Client: What is the target?

Consultant: A ribosome hibernation promoting factor from Planctomycetota, a protein that helps keep idle ribosomes dormant. The site is a sheet of mixed hydrophobic and charged residues, with an adjoining loop. Every structure and outcome here is a computer prediction of the interface, not a laboratory measurement.

Client: The target sequence is: MNSPMKINTIARHVELTQTIEEYVMKKAERLPRYFDRIESIEIIIDKSHHDFEIEVISYIEHGDPIVARSESQDMYACIDQCMDRAVRQLSDHKSRLQDRKHNTGS

My starting nanobody, numbered sequentially rather than by an antibody scheme, is: QVQLVESGGGLVQAGGSLRLSCAASGITLRRFLTAWYRQDPGKQRALVARIINPDDSEYDDSVKGRFTISRDNAKNTVHLQMNSLKPEDTAVYYCNAWRGVYGLDYWGQGTQVTVSS

Backbone model:
Amino acid sequence: MNSPMKINTIARHVELTQTIEEYVMKKAERLPRYFDRIESIEIIIDKSHHDFEIEVISYIEHGDPIVARSESQDMYACIDQCMDRAVRQLSDHKSRLQDRKHNTGS
Amino acid sequence: QVQLVESGGGLVQAGGSLRLSCAASGITLRRFLTAWYRQDPGKQRALVARIINPDDSEYDDSVKGRFTISRDNAKNTVHLQMNSLKPEDTAVYYCNAWRGVYGLDYWGQGTQVTVSS
């Protein structure tokens, strides 16, 4: 087993099954594919009434944390939506850094 | 050694304003999720404001439109601008820096805000 980036999942007002924990981990482990300077990832899963609320926090090596949030009555949909948003935010972050590096006034 | 030091609290009349400051040493605040919490006697600390992203912040409903959280990266400080203060805003206010992956949860010692009617 490689020495993976640190990923931490916190559950609030909900108990996560092993299947859900493994699903979240599998999705989170793919985030560095979209931007490789992530120091660590923190996932917070909460439940309020009928809604699950998920935050995916990507702690960036040289910048602000990138925070994706989602809300859904369906746990798996909430995870998928939040992870898709995190992917987009990381990809956009990578593009902005590459544009600054190559953009001298165009 | 990490330190968070709050300042700017005090006694103010209802309708007044205060600006709380939190100076950090031993950490770079922009790498953390930063927030202000309040604590009433005998109660647990409650979120007042949190910086989510550089352009996005979260507020407790009771302070929306009156309080503004901001961060100065050059000075390594976080601030809470408190306008239109009410007596119910009276509490001890704490600065918090959170990075839970490594168990990092730093708190200042708090600054008292007292709003008289």

In its CDR3, Tyr102 rests against target Lys6 and Ser40. How would Y102Q change the interaction?

Consultant: It is predicted to strengthen it, so this becomes the best design so far. Gln102 makes no lasting contact, while binder Trp98 picks up target Ile44 and loses its hydrogen bond to Glu42. These contacts don't clearly explain the gain.

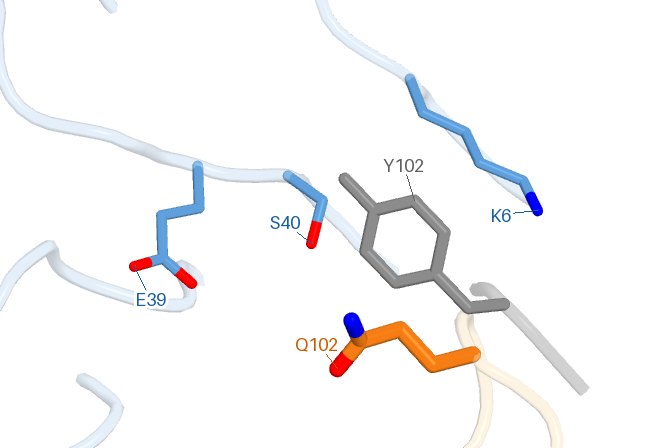
Y102Q beside target Lys6, Glu39 and Ser40, with the old side chain gray, the new one orange and target residues blue. Throughout, dashed lines are the polar contacts of just the one model drawn; a bond that most other predictions lack is treated as absent in the text.

Client: Neither Thr28 in CDR1 nor Gln102 holds onto the target. Is T28I/Q102Y a worse binder?

Consultant: Yes, it is predicted to bind worse. Ile28 stays uninvolved and Tyr102 returns to target Ser40. Undoing the previous swap is the likely cost.

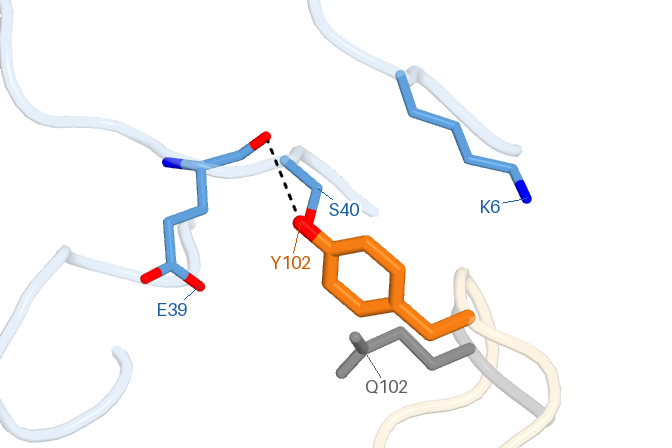
Q102Y near target Lys6, Glu39 and Ser40.

Client: CDR2's Arg50 pairs with target Glu55, close to Arg69, and the backbone of CDR3's Gly100 hydrogen-bonds to target Glu42. What is the expected affinity change for R50G/G100Y?

Consultant: A large predicted decrease, with no reliable binding pose. Losing the salt bridge could be responsible, as could crowding a ring into glycine's place.

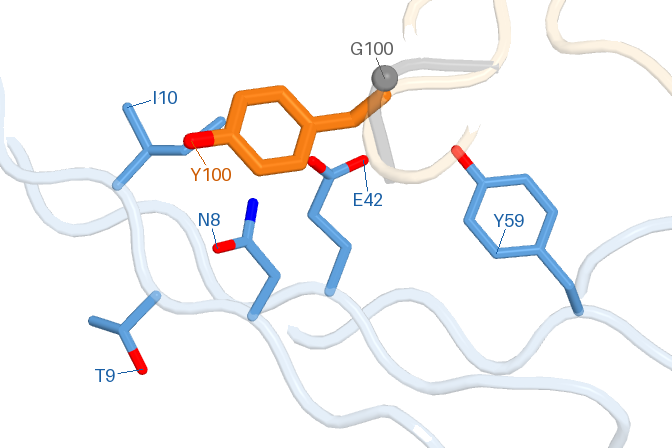
G100Y overlaid on the earlier pose, near target Asn8, Ile10, Glu42 and Tyr59.

Client: CDR1's Arg31 forms a salt bridge with target Glu39. Would ordering R31K give me a better binder?

Consultant: No, an equivalent one is expected. Lysine keeps the charge and the bridge, and hydrogen-bonds to the backbone of target Glu61. We don't adopt it.

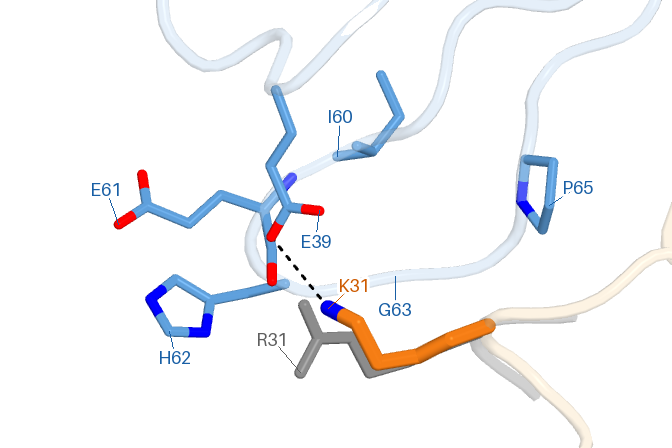
R31K near target Glu39 and Glu61.

Client: CDR3's Trp98 lies against target Glu42 and Ile44. Is binding gained or reduced with W98Y?

Consultant: Neither, the prediction says, so tryptophan stays. Tyrosine still covers Glu42 and hydrogen-bonds to it, perhaps compensating for the lost Ile44 contact.

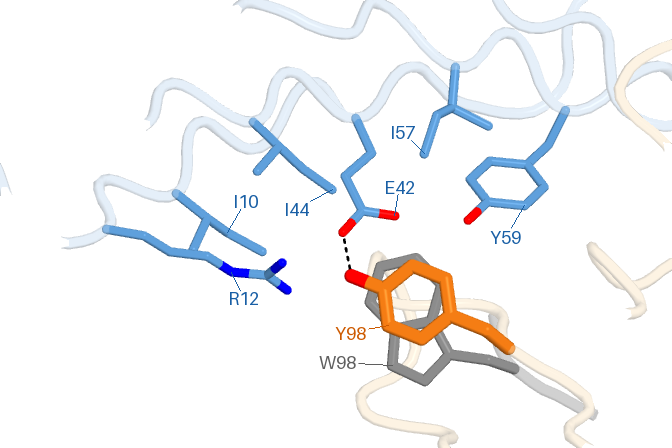
W98Y near target Glu42, Ile44 and Tyr59.

Client: Gly100 and Val101 both bond to target Glu42 through their backbones, and the valine nestles among target Lys6, Asn8, Ser40 and Tyr59. What would G100Y/V101H do?

Consultant: It would greatly weaken predicted binding, leaving no dependable pose. Two rings probably cannot fit where the loop hugs the sheet.

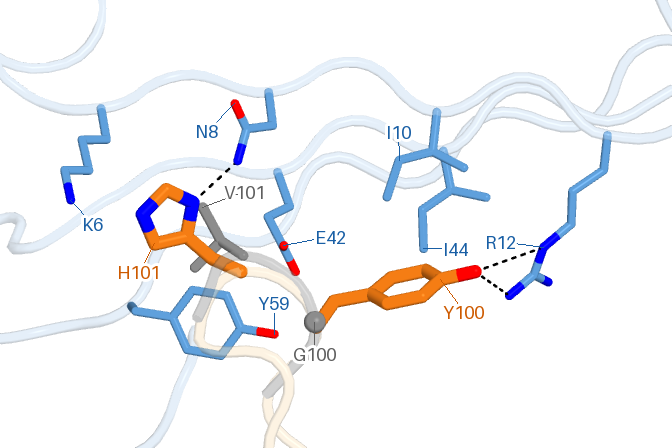
G100Y/V101H near target Asn8, Glu42 and Tyr59.

Client: CDR1's Leu33 contacts target Ile57 and Pro65. Does L33V bind worse?

Consultant: No, it is modelled as about the same, and leucine stays. Valine only grazes target Ile57 and Tyr59, but binder Ile52 takes over Ile57 and Pro65, which may make up the difference.

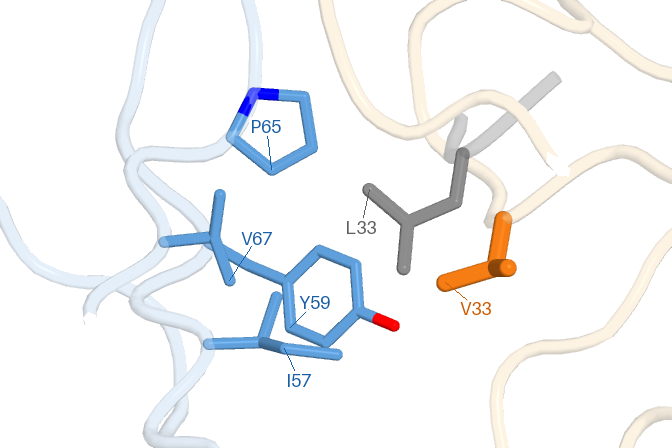
L33V near target Ile57, Tyr59 and Pro65.

Client: In CDR1, Arg30 meets target Gly63 and pairs with Asp64, Arg31 pairs with target Glu39, and Phe32 brushes target Pro65. What should I expect from R30Y/R31P/F32L?

Consultant: A steep fall in predicted affinity, and no trustworthy pose. Two salt bridges go, and proline may distort the loop, but the three effects can't be separated.

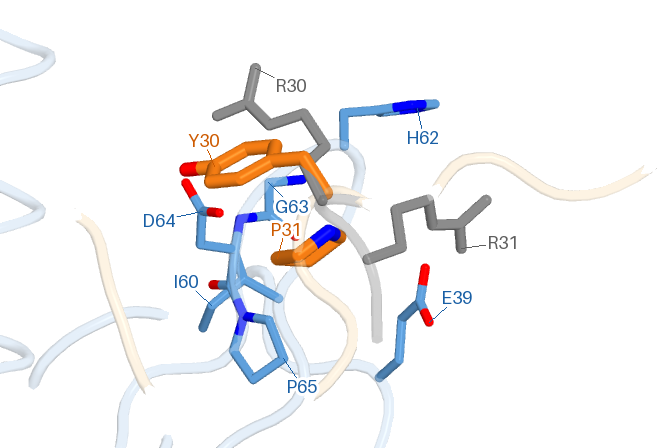
R30Y and R31P overlaid on the earlier pose, near target Glu39, Gly63 and Asp64.

Client: CDR2's Asn53 hydrogen-bonds to the backbone of target Val67, and Asp56 skims target Arg69. Would N53V/D56Y be an improvement?

Consultant: No, it is predicted to be much worse and finds no convincing pose. Valine's side chain cannot make that bond, and tyrosine removes a negative charge near the arginine. Either could matter.

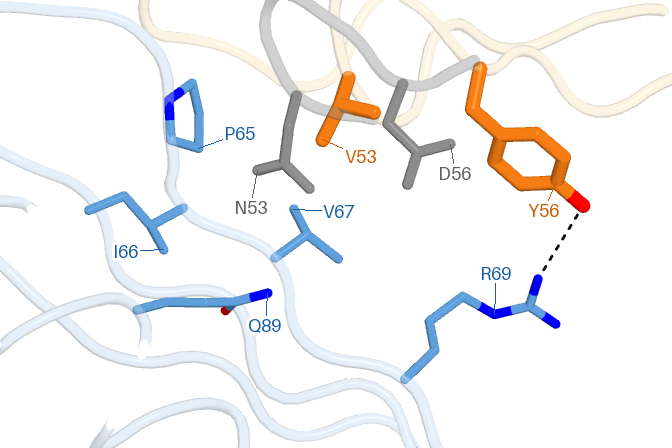
N53V/D56Y near target Val67 and Arg69.

Client: Take Arg31, Asn53 and Trp98, on target Glu39, Val67 and the Glu42–Ile44 patch respectively. Is binding gained or reduced with R31K/N53S/W98Y?

Consultant: Gained, in the prediction, making this the best design so far. Tyr98 hydrogen-bonds to target Glu42 and keeps Ile44, while Lys31 only brushes target Tyr59 and Pro65. Ser53 settles on target Ile66, binder Ile52 pairs backbones with target Val67, and binder Asp55 reaches target Arg96. R31K and W98Y are each neutral alone, so serine or the combination may be responsible.

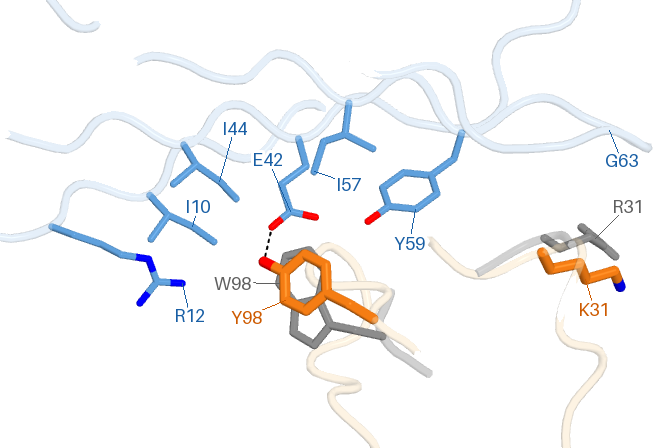
R31K and W98Y near target Glu42, Ile44, Tyr59 and Gly63.

Client: Leu33 now sits on target Val67, and Ser53 on target Ile66. How would L33D/S53L affect the interaction?

Consultant: It is predicted to weaken it severely, with no settled pose. A charge on a hydrophobic patch is costly, and leucine may be too large for serine's space.

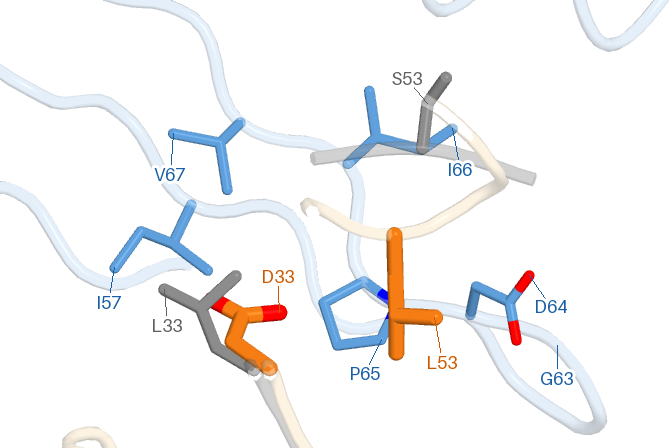
L33D/S53L overlaid on the earlier pose, near target Ile57, Ile66 and Val67.

Client: Tyr98 hydrogen-bonds to target Glu42 and covers it and Ile44. Is Y98M worse?

Consultant: Yes, far worse by prediction. Methionine only grazes target Glu42, Ile57 and Tyr59, and binder Val101 loses its backbone bond to Glu42. Since tryptophan and tyrosine both serve, this position seems to need an aromatic ring that can donate a hydrogen bond.

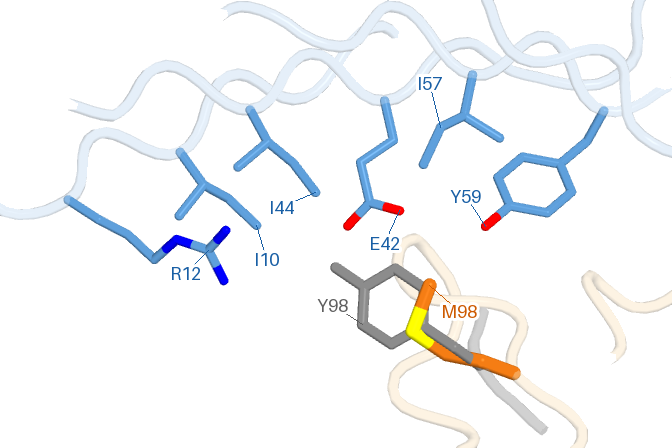
Y98M near target Glu42, Ile44, Ile57 and Tyr59.

Client: Lys31 lightly touches target Tyr59 and Pro65. What affinity change is expected for K31H?

Consultant: None to speak of, so lysine stays. Histidine also makes only glancing contacts, adding target His62 and Gly63. The position apparently contributes little in this design.

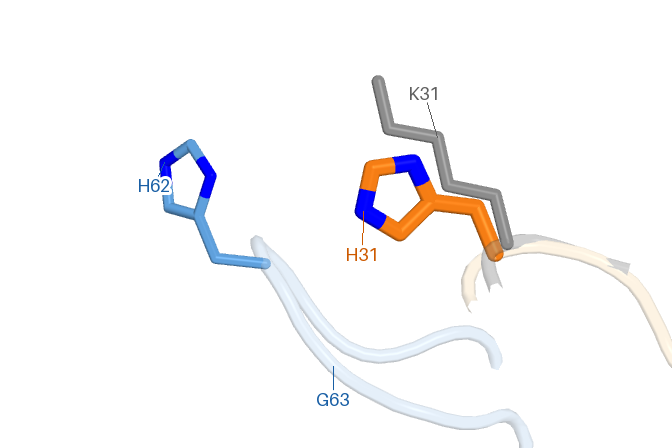
K31H near target His62 and Gly63.

Client: Leu33 and Ile52 both press on target Val67, and Ile52 pairs backbones with it. Would ordering L33W/I52F get me a better binder?

Consultant: No, a much worse one is predicted, with no clear pose. Two bulky rings may hold the binder off that strand.

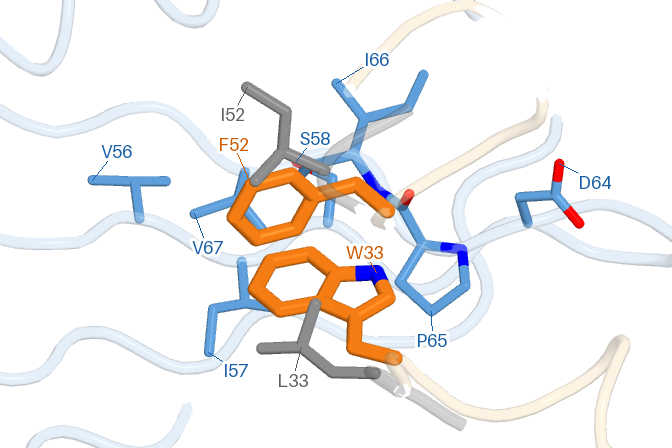
L33W/I52F overlaid on the earlier pose, near target Ile57, Pro65 and Val67.

Client: Arg30 lies on target Gly63 and pairs with Asp64. Val101 contacts target Ser40, Glu42 and Tyr59, with backbone bonds to Lys6 and Glu42. Does R30Y/V101Y gain or lose binding?

Consultant: Predicted binding is sharply reduced. Tyr30 rests on target His62 and Gly63 without the salt bridge. Tyr101 lies along target Lys6, Ile7, Asn8 and Ser40, without valine's backbone bonds. The ring may dislodge CDR3, though neither swap is isolated.

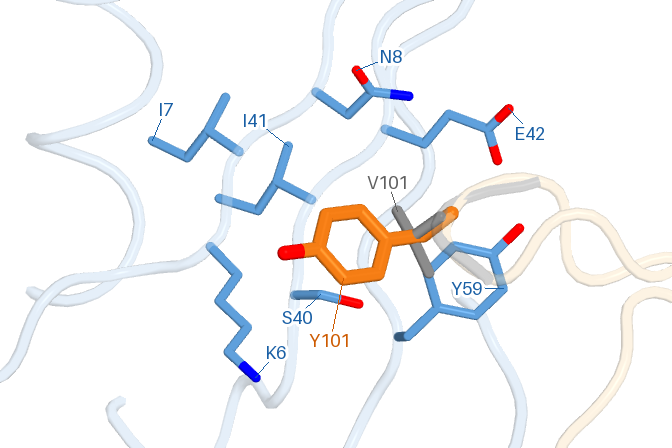
V101Y near target Lys6, Ile7, Asn8 and Ser40.

Client: Arg50 pairs with target Glu55. How would R50K change things?

Consultant: It would weaken the predicted interaction. Lysine keeps the salt bridge, so the contacts offer no clear explanation; arginine's reach and broad charged tip may fit better.

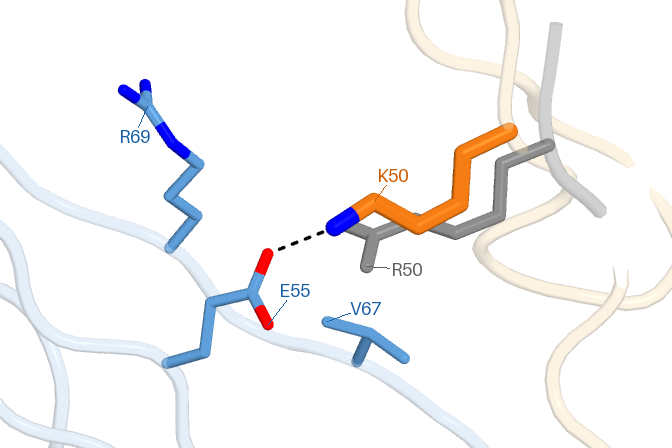
R50K near target Glu55, Val67 and Arg69.

Client: Ser53 touches target Ile66, and Gly100's backbone bonds to target Glu42 and Tyr59. Is S53G/G100L worse?

Consultant: Yes, it is computed to bind worse. Gly53 only skims target Asp64 and Pro65. Leu100 reaches target Ile44 but loses glycine's bonds, and binder Tyr98 lets go of Glu42. Every mutant replacing Gly100 so far does poorly, suggesting little room there, though each carries another swap.

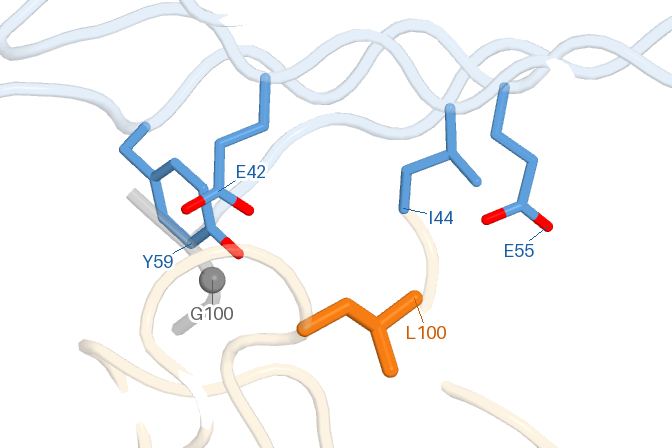
G100L near target Glu42, Ile44 and Tyr59.

Client: Alongside Ser53 on target Ile66, Asp55 pairs with target Arg96. What is the expected change for S53N/D55G?

Consultant: Essentially none, so we keep neither swap. Gly55 loses the bridge, but Asn53 bonds to the backbone of target Val67, and binder Glu58 pairs with target Arg69. These changes may balance out.

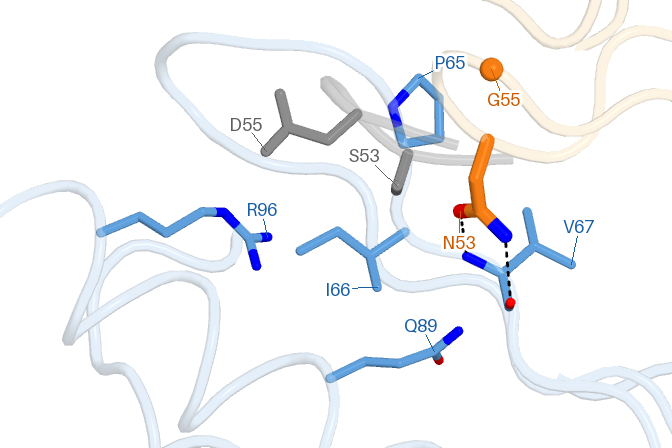
S53N/D55G near target Ile66, Val67 and Arg96.

Client: Arg30 pairs with target Asp64, while CDR3's Arg99 pairs with target Glu39 and leans on Tyr59. Would R30N/R99N give me a better binder?

Consultant: Yes, a better one is predicted, and both swaps are kept. Asn30 only brushes target Gly63, Asp64 and Pro65, and Asn99 stays on Tyr59. Both arginine bridges go, but binder Lys31 bonds to target Glu61's backbone, and binder Ile51 and Pro54 meet target Asp64 and Gly63. Shorter side chains may let the loops settle closer, though neither swap can be credited alone.

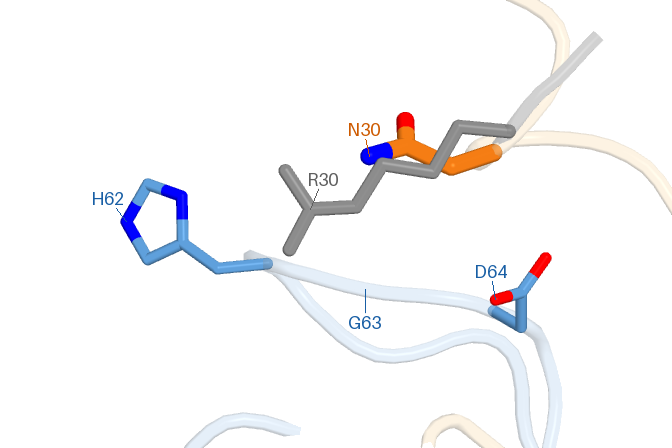
R30N near target His62, Gly63 and Asp64.

Client: Which design is best overall?

Consultant: That one, carrying R30N/R31K/N53S/W98Y/R99N/Y102Q. It is predicted to bind far better than the start, with a confidently modelled interface.

Its sequence is: QVQLVESGGGLVQAGGSLRLSCAASGITLNKFLTAWYRQDPGKQRALVARIISPDDSEYDDSVKGRFTISRDNAKNTVHLQMNSLKPEDTAVYYCNAYNGVQGLDYWGQGTQVTVSS

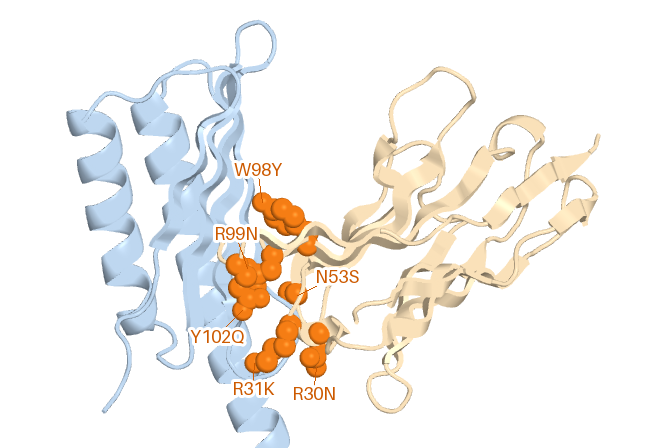
The final complex, with the target pale blue, the binder pale orange and side chains differing from the start as orange spheres.

Client: So what does this target want from a binder?

Consultant: The predictions favor a CDR3 lying close to target Glu42, Ile44 and Tyr59: a hydrogen-bonding aromatic at binder position 98, glycine at 100 and compact valine at 101. Glutamine beats tyrosine at 102.

Around target Ile66 and Val67, they favor modest hydrophobic side chains at binder positions 33 and 52, and serine or asparagine at 53. Binder Arg50 suits target Glu55 better than lysine does.

Other charge pairs seem more negotiable. The final design sets binder Lys31 against target Glu39, Asp55 against Arg96 and Arg100, Glu58 against Arg69, and framework Arg71 against Asp64, yet improves while giving up its arginines at 30 and 99.

Avoid losing the ring at binder position 98. On the evidence of combined swaps, also avoid bulk at 100 and 101, large rings at 33 and 52, and charge at 33.